The target is a DUF222 domain-containing protein from a Rhodothermales bacterium, or possibly one domain of it. Its binding site is mostly helical, with a loop at the start of the chain, and mixes hydrophobic and polar side chains.

Target sequence: MTATLTSFAVLGAVTTAQQIAGRCLESMEGADPELVAEETLALLSVTTARTLREHALVAETLAQLPLTYRDYVVGGAVLSAEDQSEAILSAETASYERLGRKLSFYEAHFPPGKLPGPRALKDKMELWMGRISPPGLPESPRKRMEKLQLVSVVETHLKLVRAFAEQDRA

The binder is an 82-residue protein with three helices.

Starting sequence: RSAEGVVQLYKDALDDADPDDGVIKQLIALNLLAGLEHFKREAREEGETEEERELAEEFIEHIEKYEEQAEEQLERAKAIDS

Computed backbone of the complex, before any changes:
Amino acid sequence: MTATLTSFAVLGAVTTAQQIAGRCLESMEGADPELVAEETLALLSVTTARTLREHALVAETLAQLPLTYRDYVVGGAVLSAEDQSEAILSAETASYERLGRKLSFYEAHFPPGKLPGPRALKDKMELWMGRISPPGLPESPRKRMEKLQLVSVVETHLKLVRAFAEQDRA
Amino acid sequence: RSAEGVVQLYKDALDDADPDDGVIKQLIALNLLAGLEHFKREAREEGETEEERELAEEFIEHIEKYEEQAEEQLERAKAIDS
């Protein structure tokens, strides 16, 4: 039984997104769980794809993750391609458009050339925190991220994925 | 990459983490548990013959020992954070 770079990275991104979303929801009264989950998965998908940019097919899989996430998690089973098409056609079109716009947002802020260092990552994650925060919270987005150690959590995930990728070359 | 290789990667990450950083240690332990569950799920799906199913059951039992170790690490990390 073996793990591929793709399976390791996808599982890591989803797991880390779930942990971040949980910490955010426990901290932010009034936050919308679906919004938090969607925005956080998009953030992790794009940053993980950028970290693995030299593995083009793997990076492409990671960049599409928010579009497939609901099929794996909400249903509890993988739907056939035909069933997914019918669901998308009548019920999910607005959902896919919404997720696509979220992907575009993070792709624009994490351009493909270089993943930013820790301070630049922190600045861009502040935009993400602003997008998931309900109005009227007493702490600034930056302070909340620091208290919850969210930049470090994302960095740790990215380091694990890179470590796996480097060992795979040997 | 084998299950043992994945476990070792996570053990190395736990050893490198700040010993007082419960949040990061929890992240690593939870990721390890997720990976171990994924290995077990794949093993349950692959056995077509009786021999293959028996090998899968042995593999799952082996993974469950790693799960016990990972759960101990998670609880230690939670205690740091509490």
């Amino acid at each position: 039984m073996t793990a591929t770079l793709t399976s390791f990275a996808v599982l890591g991104a989803v797991t880390t997104a779930q942990q971040i979303a949980g910490r955010c929801l426990e901290s932010m009264e009034g936050a919308d769980p679906e919004l938090v989950a969607e925005e956080t998965l998009a953030l992790l998908s794009v940053t993980t794809a950028r970290t693995l940019r030299e593995h083009a097919l793997v990076a492409e899989t990671l960049a599409q993750l928010p579009l497939t996430y609901r099929d794996y998690v909400v249903g509890g089973a993988v739907l056939s391609a035909e069933d997914q098409s019918e669901a998308i056609l009548s019920a999910e079109t607005a959902s896919y458009e919404r997720l696509g716009r979220k992907l575009s947002f993070y792709e624009a802020h994490f351009p493909p050339g270089k993943l930013p260092g820790p301070r630049a990552l922190k600045d861009k994650m502040e935009l993400w925190m602003g997008r998931i925060s309900p109005p009227g919270l007493p702490e600034s987005p930056r302070k909340r991220m620091e208290k919850l150690q969210l930049v470090s959590v994302v960095e740790t995930h990215l380091k694990l994925v890179r470590a796996f990728a480097e060992q795979d070359r040997a | 990459r084998s299950a043992e290789g994945v476990v070792q990667l996570y053990k190395d990450a736990l050893d490198d983490a700040d010993p007082d950083d419960g949040v990061i240690k929890q992240l690593i332990a939870l990721n390890l548990l997720a990976g171990l569950e994924h290995f077990k799920r794949e093993a349950r799906e692959e056995g077509e013959t009786e021999e293959e199913r028996e090998l899968a059951e042995e593999f799952i039992e082996h993974i469950e020992k790693y799960e016990e170790q990972a759960e101990e690490q998670l609880e230690r990390a939670k205690a740091i954070d509490s």

Nothing here is measured: all structures and outcomes are computed predictions. Each design is compared with the working design, the best so far, which begins as the starting sequence.

## Design 1: positions 24 and 30

Two swaps fall in binder helix 2: I to M at position 24, which rests against target S152, V153 and T156, and L to Y at position 30, against target Q19. Keep or toss?

Result: Toss; predicted binding worsens sharply. The binder has no reliable placement, so neither swap can be singled out.

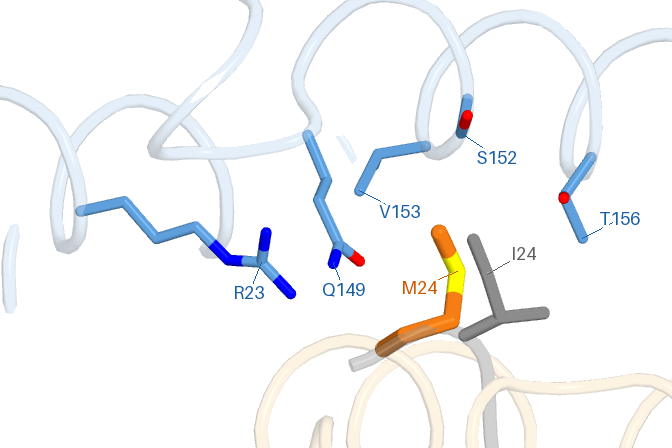
I to M at position 24 near target S152, V153 and T156, with the old side chain gray, the new one orange and target residues blue. These views use one predicted model apiece and draw its polar contacts as dashes; a bond that most other predictions lack is treated as absent in the text.

## Design 2: positions 1 and 46

This design swaps R to E at position 1 and E to V at position 46, both in loops. R1 contacts target A3, F164 and Q167; E46 touches target M1. Up, down or flat?

Result: Predicted binding goes down. E1 loses the A3 backbone hydrogen bond and the F164 contact, and V46 has no lasting partner. Repulsion between E1 and nearby target D168 may contribute.

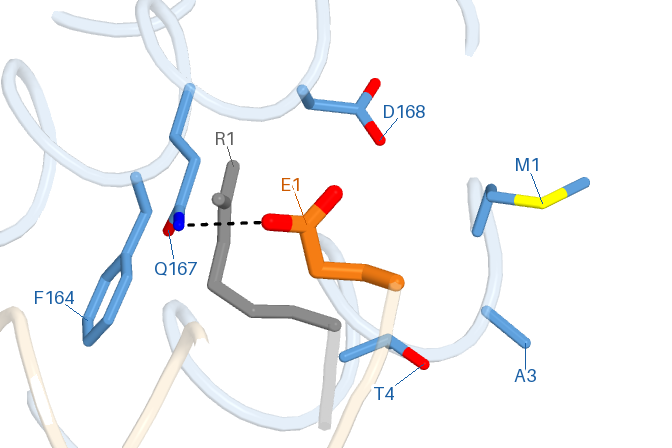
R to E at position 1, with target A3, F164, Q167 and D168.

## Design 3: position 34

The swap is A to T at position 34, where helix 2 meets target L11 and T15. Which way does binding move?

Result: Downward, in the prediction. T34 still touches L11 and now hydrogen-bonds to T15. That bond may not repay the cost of a branched residue less suited to helices.

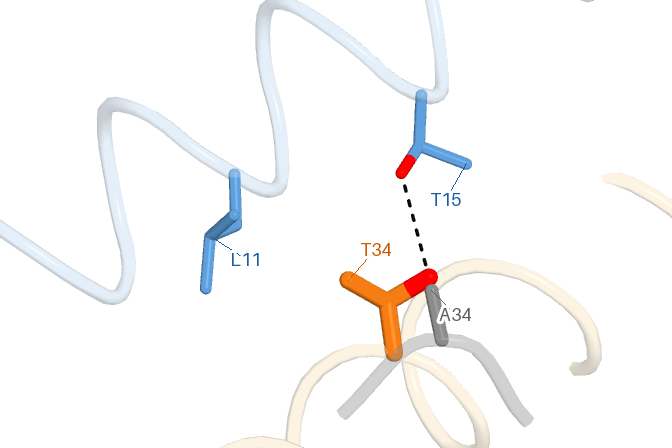
A to T at position 34, with target L11 and T15.

## Design 4: positions 9 and 10

Helix 1 takes L to N at position 9 and Y to L at position 10. L9 lies against target F8, A163 and F164, and Y10 against F8 and L160. Should you expect a boost?

Result: No, expect a steep decline. No convincing complex emerges. Polar asparagine plausibly suits this hydrophobic patch poorly, though either swap could be responsible.

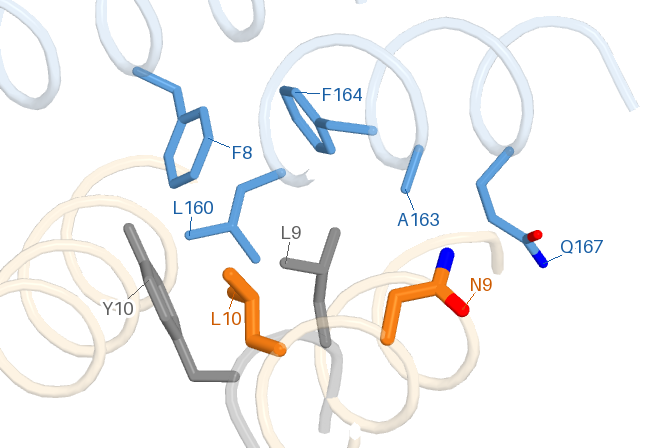
L to N at position 9 and Y to L at position 10, with target F8, L160 and F164.

## Design 5: positions 13 and 59

Here the swaps are A to M at position 13, which grazes target L160, and F to W at position 59, where helix 3 touches target M1. Is this an improvement?

Result: No, a large predicted regression. Both new residues meet those same partners, but binder R1 loses its hydrogen bond to target Q167, and binder F39 its contact with target T2. The added bulk may disturb the fit.

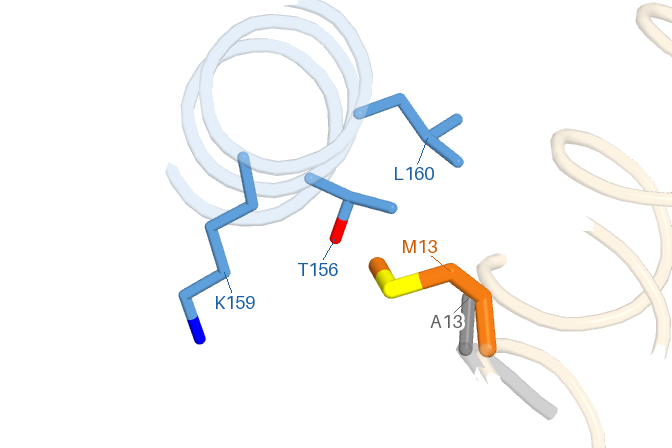
A to M at position 13, with target T156, K159 and L160.

## Design 6: position 27

The swap is L to W at position 27, nestled in helix 2 among target T16, V153 and T156. Is this a stronger binder?

Result: No, it is predicted to be much weaker. W27 hydrogen-bonds to T16 and also reaches target Q19, H157 and L160. Touching more residues need not mean fitting better: the ring is probably too large.

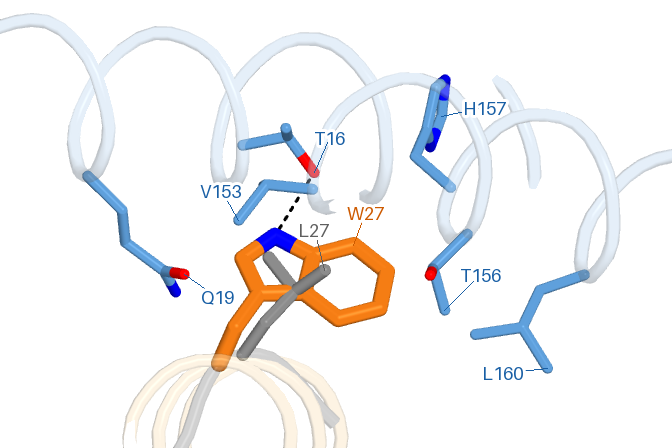
L to W at position 27, with target T16, V153, T156 and H157.

## Design 7: position 21

This design swaps D to A at position 21, a loop residue hydrogen-bonded to target Q149. Keep or toss?

Result: Either; predicted binding barely changes, and the working design stays. The hydrogen bond disappears, suggesting it contributes little, perhaps because water can replace it.

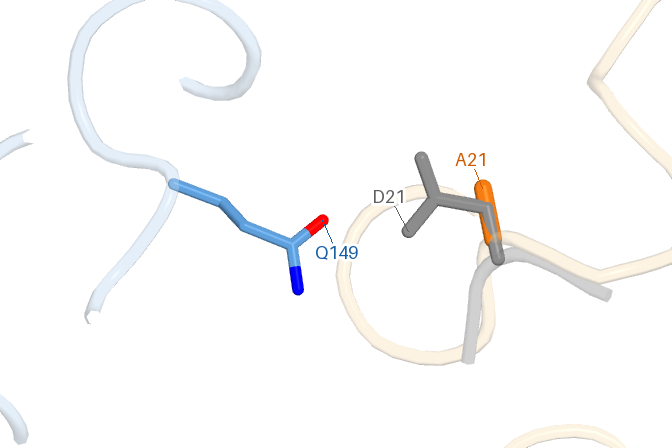
D to A at position 21, with target Q149.

## Design 8: positions 10 and 27

The swaps are Y to L at position 10, beside target F8 and L160, and L to P at position 27, beside target T16, V153 and T156. Up, down or flat?

Result: Far down, by prediction, with no dependable binding arrangement. Proline may disrupt helix 2, but L10 also appears in design 4 and remains a suspect.

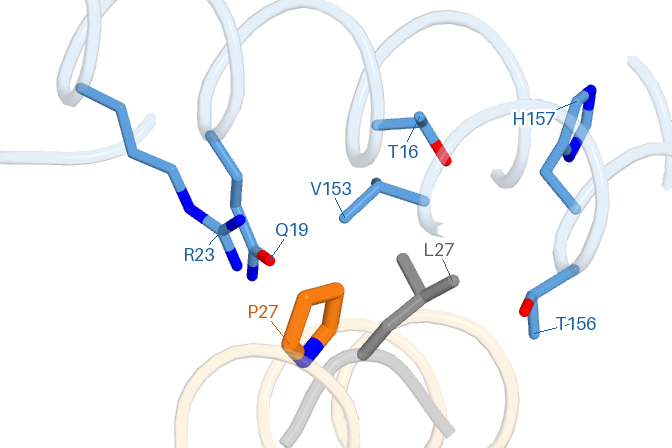
L to P at position 27, with target T16, V153 and T156.

## Design 9: position 1

The swap is R to M at position 1. The arginine hydrogen-bonds to target Q167 and the A3 backbone, and leans on F164 and Q167. Which way does binding move?

Result: Upward, in the model, and this becomes the working design. The methionine keeps the A3 bond and both packing partners, trading the Q167 hydrogen bond for a backbone one to target D168. Its nonpolar side chain likely suits F164 better than a charged one.

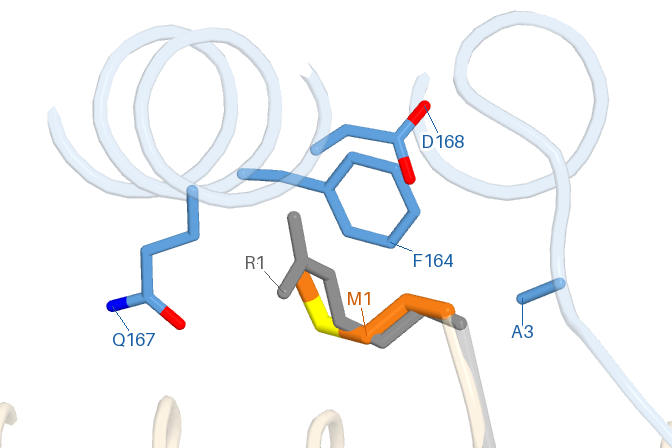
R to M at position 1, with target A3, F164, Q167 and D168.

## Design 10: positions 24 and 59

This design pairs I to N at position 24, against target S152, V153 and T156, with F to L at position 59, against target M1. Should you expect a boost?

Result: No, expect a decline. N24 hydrogen-bonds to T156 but loses S152 and V153. L59 still touches target M1, while binder E46 no longer does. Lost packing is a plausible cause, from either swap.

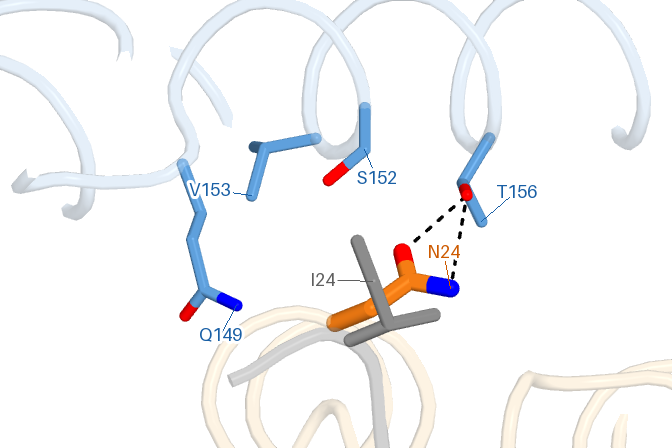
I to N at position 24, with target S152, V153 and T156.

## Design 11: positions 30 and 35

Helix 2 takes L to N at position 30, which touches target Q19, and G to Q at position 35, which only brushes target L11. Is this an improvement?

Result: Yes, a predicted improvement, and both swaps join the working design. N30 hydrogen-bonds to Q19, and binder N31 gains bonds to target T16 and Q19. Q35 lies against target F8 and L11 and bonds to the F8 backbone. Matching polar partners and filling a gap may both help; their shares are unknown.

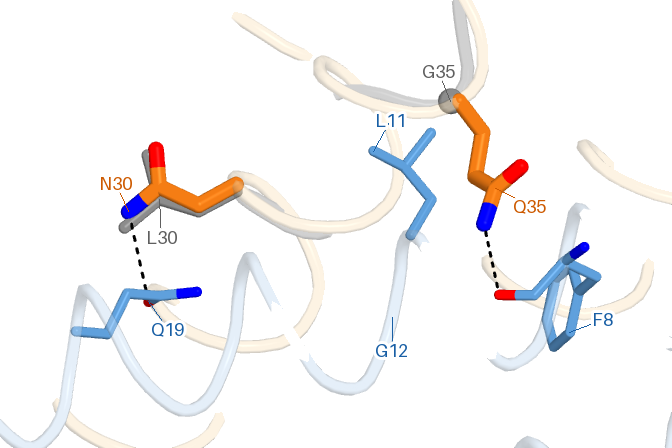
L to N at position 30 and G to Q at position 35, with target F8, L11 and Q19.

## Design 12: positions 2 and 5

The swaps are S to T at position 2, which skims target M1, and G to Q at position 5, which has no regular partner. Is this a stronger binder?

Result: No, it is predicted to bind about as well and is set aside. Binder T2 only skims target M1 and T2, and Q5 skims target Q167, probably too lightly to matter.

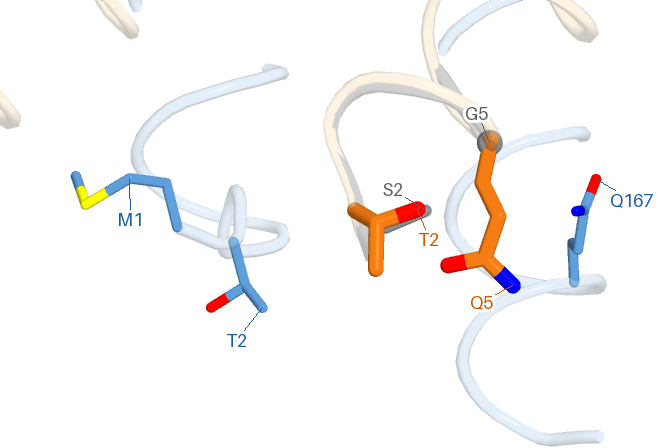
S to T at position 2 and G to Q at position 5, with target M1, T2 and Q167.

## Design 13: positions 15 and 42

This design swaps D to E at position 15, off the interface, and E to Q at position 42, where helix 2 touches target M1. Keep or toss?

Result: Either; modelled binding is about level, so neither swap carries forward. E15 finds no partner. Q42 bonds to the target T2 backbone and binder A43 meets target M1, apparently an even trade.

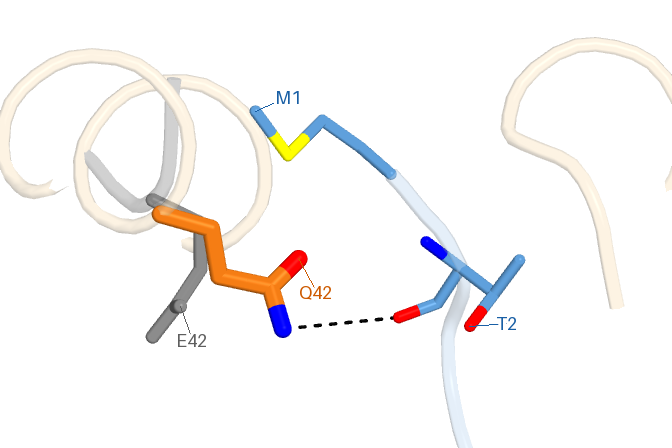
E to Q at position 42, with target M1 and T2.

## Design 14: positions 2 and 42

Now S to T at position 2 accompanies E to Q at position 42; both original residues lie by target M1. Up, down or flat?

Result: Flat, by prediction, leaving the working design unchanged. Q42 again bonds to the target T2 backbone, and again no benefit appears.

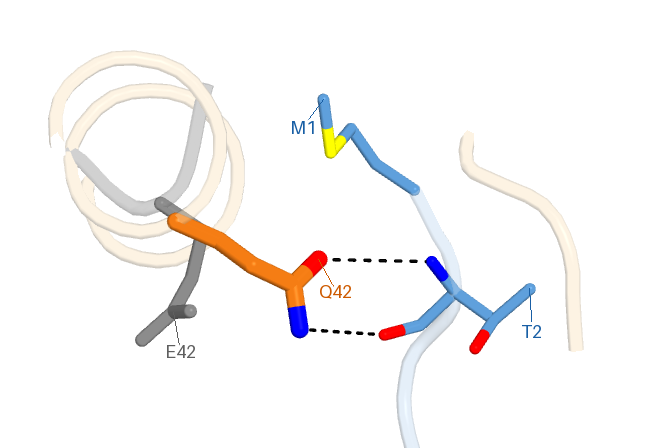
E to Q at position 42, with target M1 and T2.

## Design 15: positions 10 and 31

The swaps are Y to K at position 10, now touching just target F8, and N to Q at position 31, which touches target T15 and bonds to T16 and Q19. Which way does binding move?

Result: Essentially nowhere, in the model; neither swap is kept. K10 still touches F8. Q31 bonds to target T16, H157 and the G12 backbone, but binder Q35 loses its F8 bond and binder A34 its L11 contact. Gains and losses may cancel.

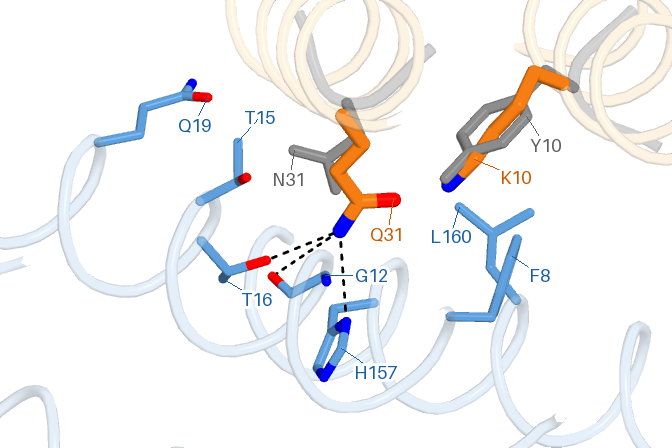
N to Q at position 31 and Y to K at position 10, with target F8, G12, T16 and H157.

## Design 16: position 52

The swap is E to F at position 52, a helix 3 residue with no persistent target contact. Should you expect a boost?

Result: No, expect a decline. F52 reaches target M1, while binder F59 loses it. The rings may compete, though the contacts do not clearly explain the drop.

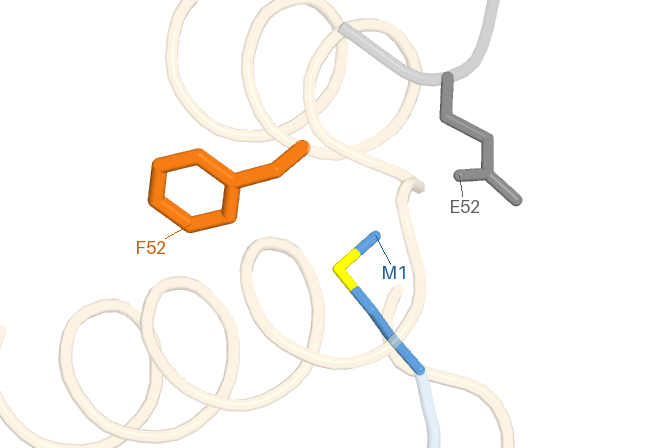
E to F at position 52 by target M1, with the old binder overlaid on the new pose.

## Design 17: positions 27 and 42

This design combines L to Q at position 27, among target T16, V153 and T156, with E to F at position 42, beside target M1. Is this an improvement?

Result: No; predicted binding is about the same, and neither swap is kept. Q27 bonds to the V153 backbone, F42 touches target M1, and binder N30 loses target Q19. Glutamine may be tolerated because it is near leucine in size.

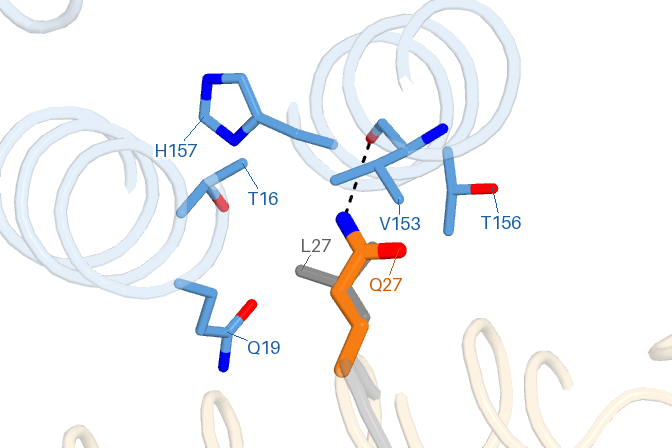
L to Q at position 27, with target T16, V153 and T156.

## What this target wants

The best design is design 11, predicted to bind far better than the start, with a confidently modelled interface. It carries R to M at position 1, L to N at position 30 and G to Q at position 35.

Final sequence: MSAEGVVQLYKDALDDADPDDGVIKQLIANNLLAQLEHFKREAREEGETEEERELAEEFIEHIEKYEEQAEEQLERAKAIDS

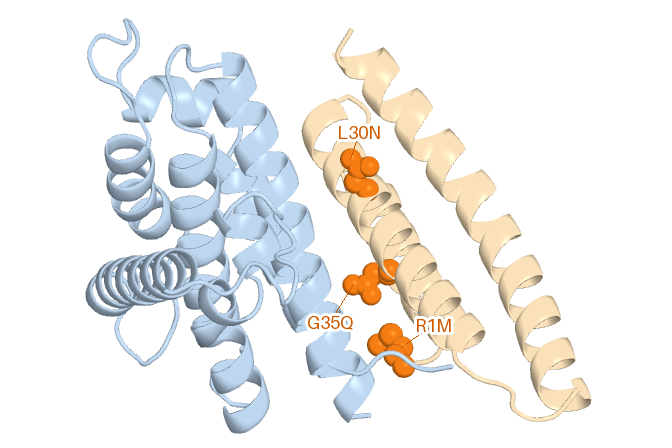
The final complex, with the target pale blue, the binder pale orange and the changed side chains as orange spheres.

The predictions favor nonpolar side chains by target F164: methionine at binder position 1 and, less certainly, leucine at 9. Along helix 2, they favor isoleucine at 24 and a medium-sized residue at 27 against target V153 and T156, and alanine over threonine at 34. They also favor amides at binder positions 30, 31 and 35, bonding to target Q19, T16 and the F8 backbone, though 30 and 35 improve only as a tested pair. Binder F39 and F59 cover the start of the target chain, while positions 2, 5, 15, 21 and 42 appear tolerant.

The predictions argue against tryptophan at 27 and phenylalanine at 52. Paired swaps also cast suspicion on a negative charge near target D168, proline in helix 2, leucine at 10 and extra bulk at 13, 30 or 59. Added contacts or hydrogen bonds alone do not reliably improve predicted binding.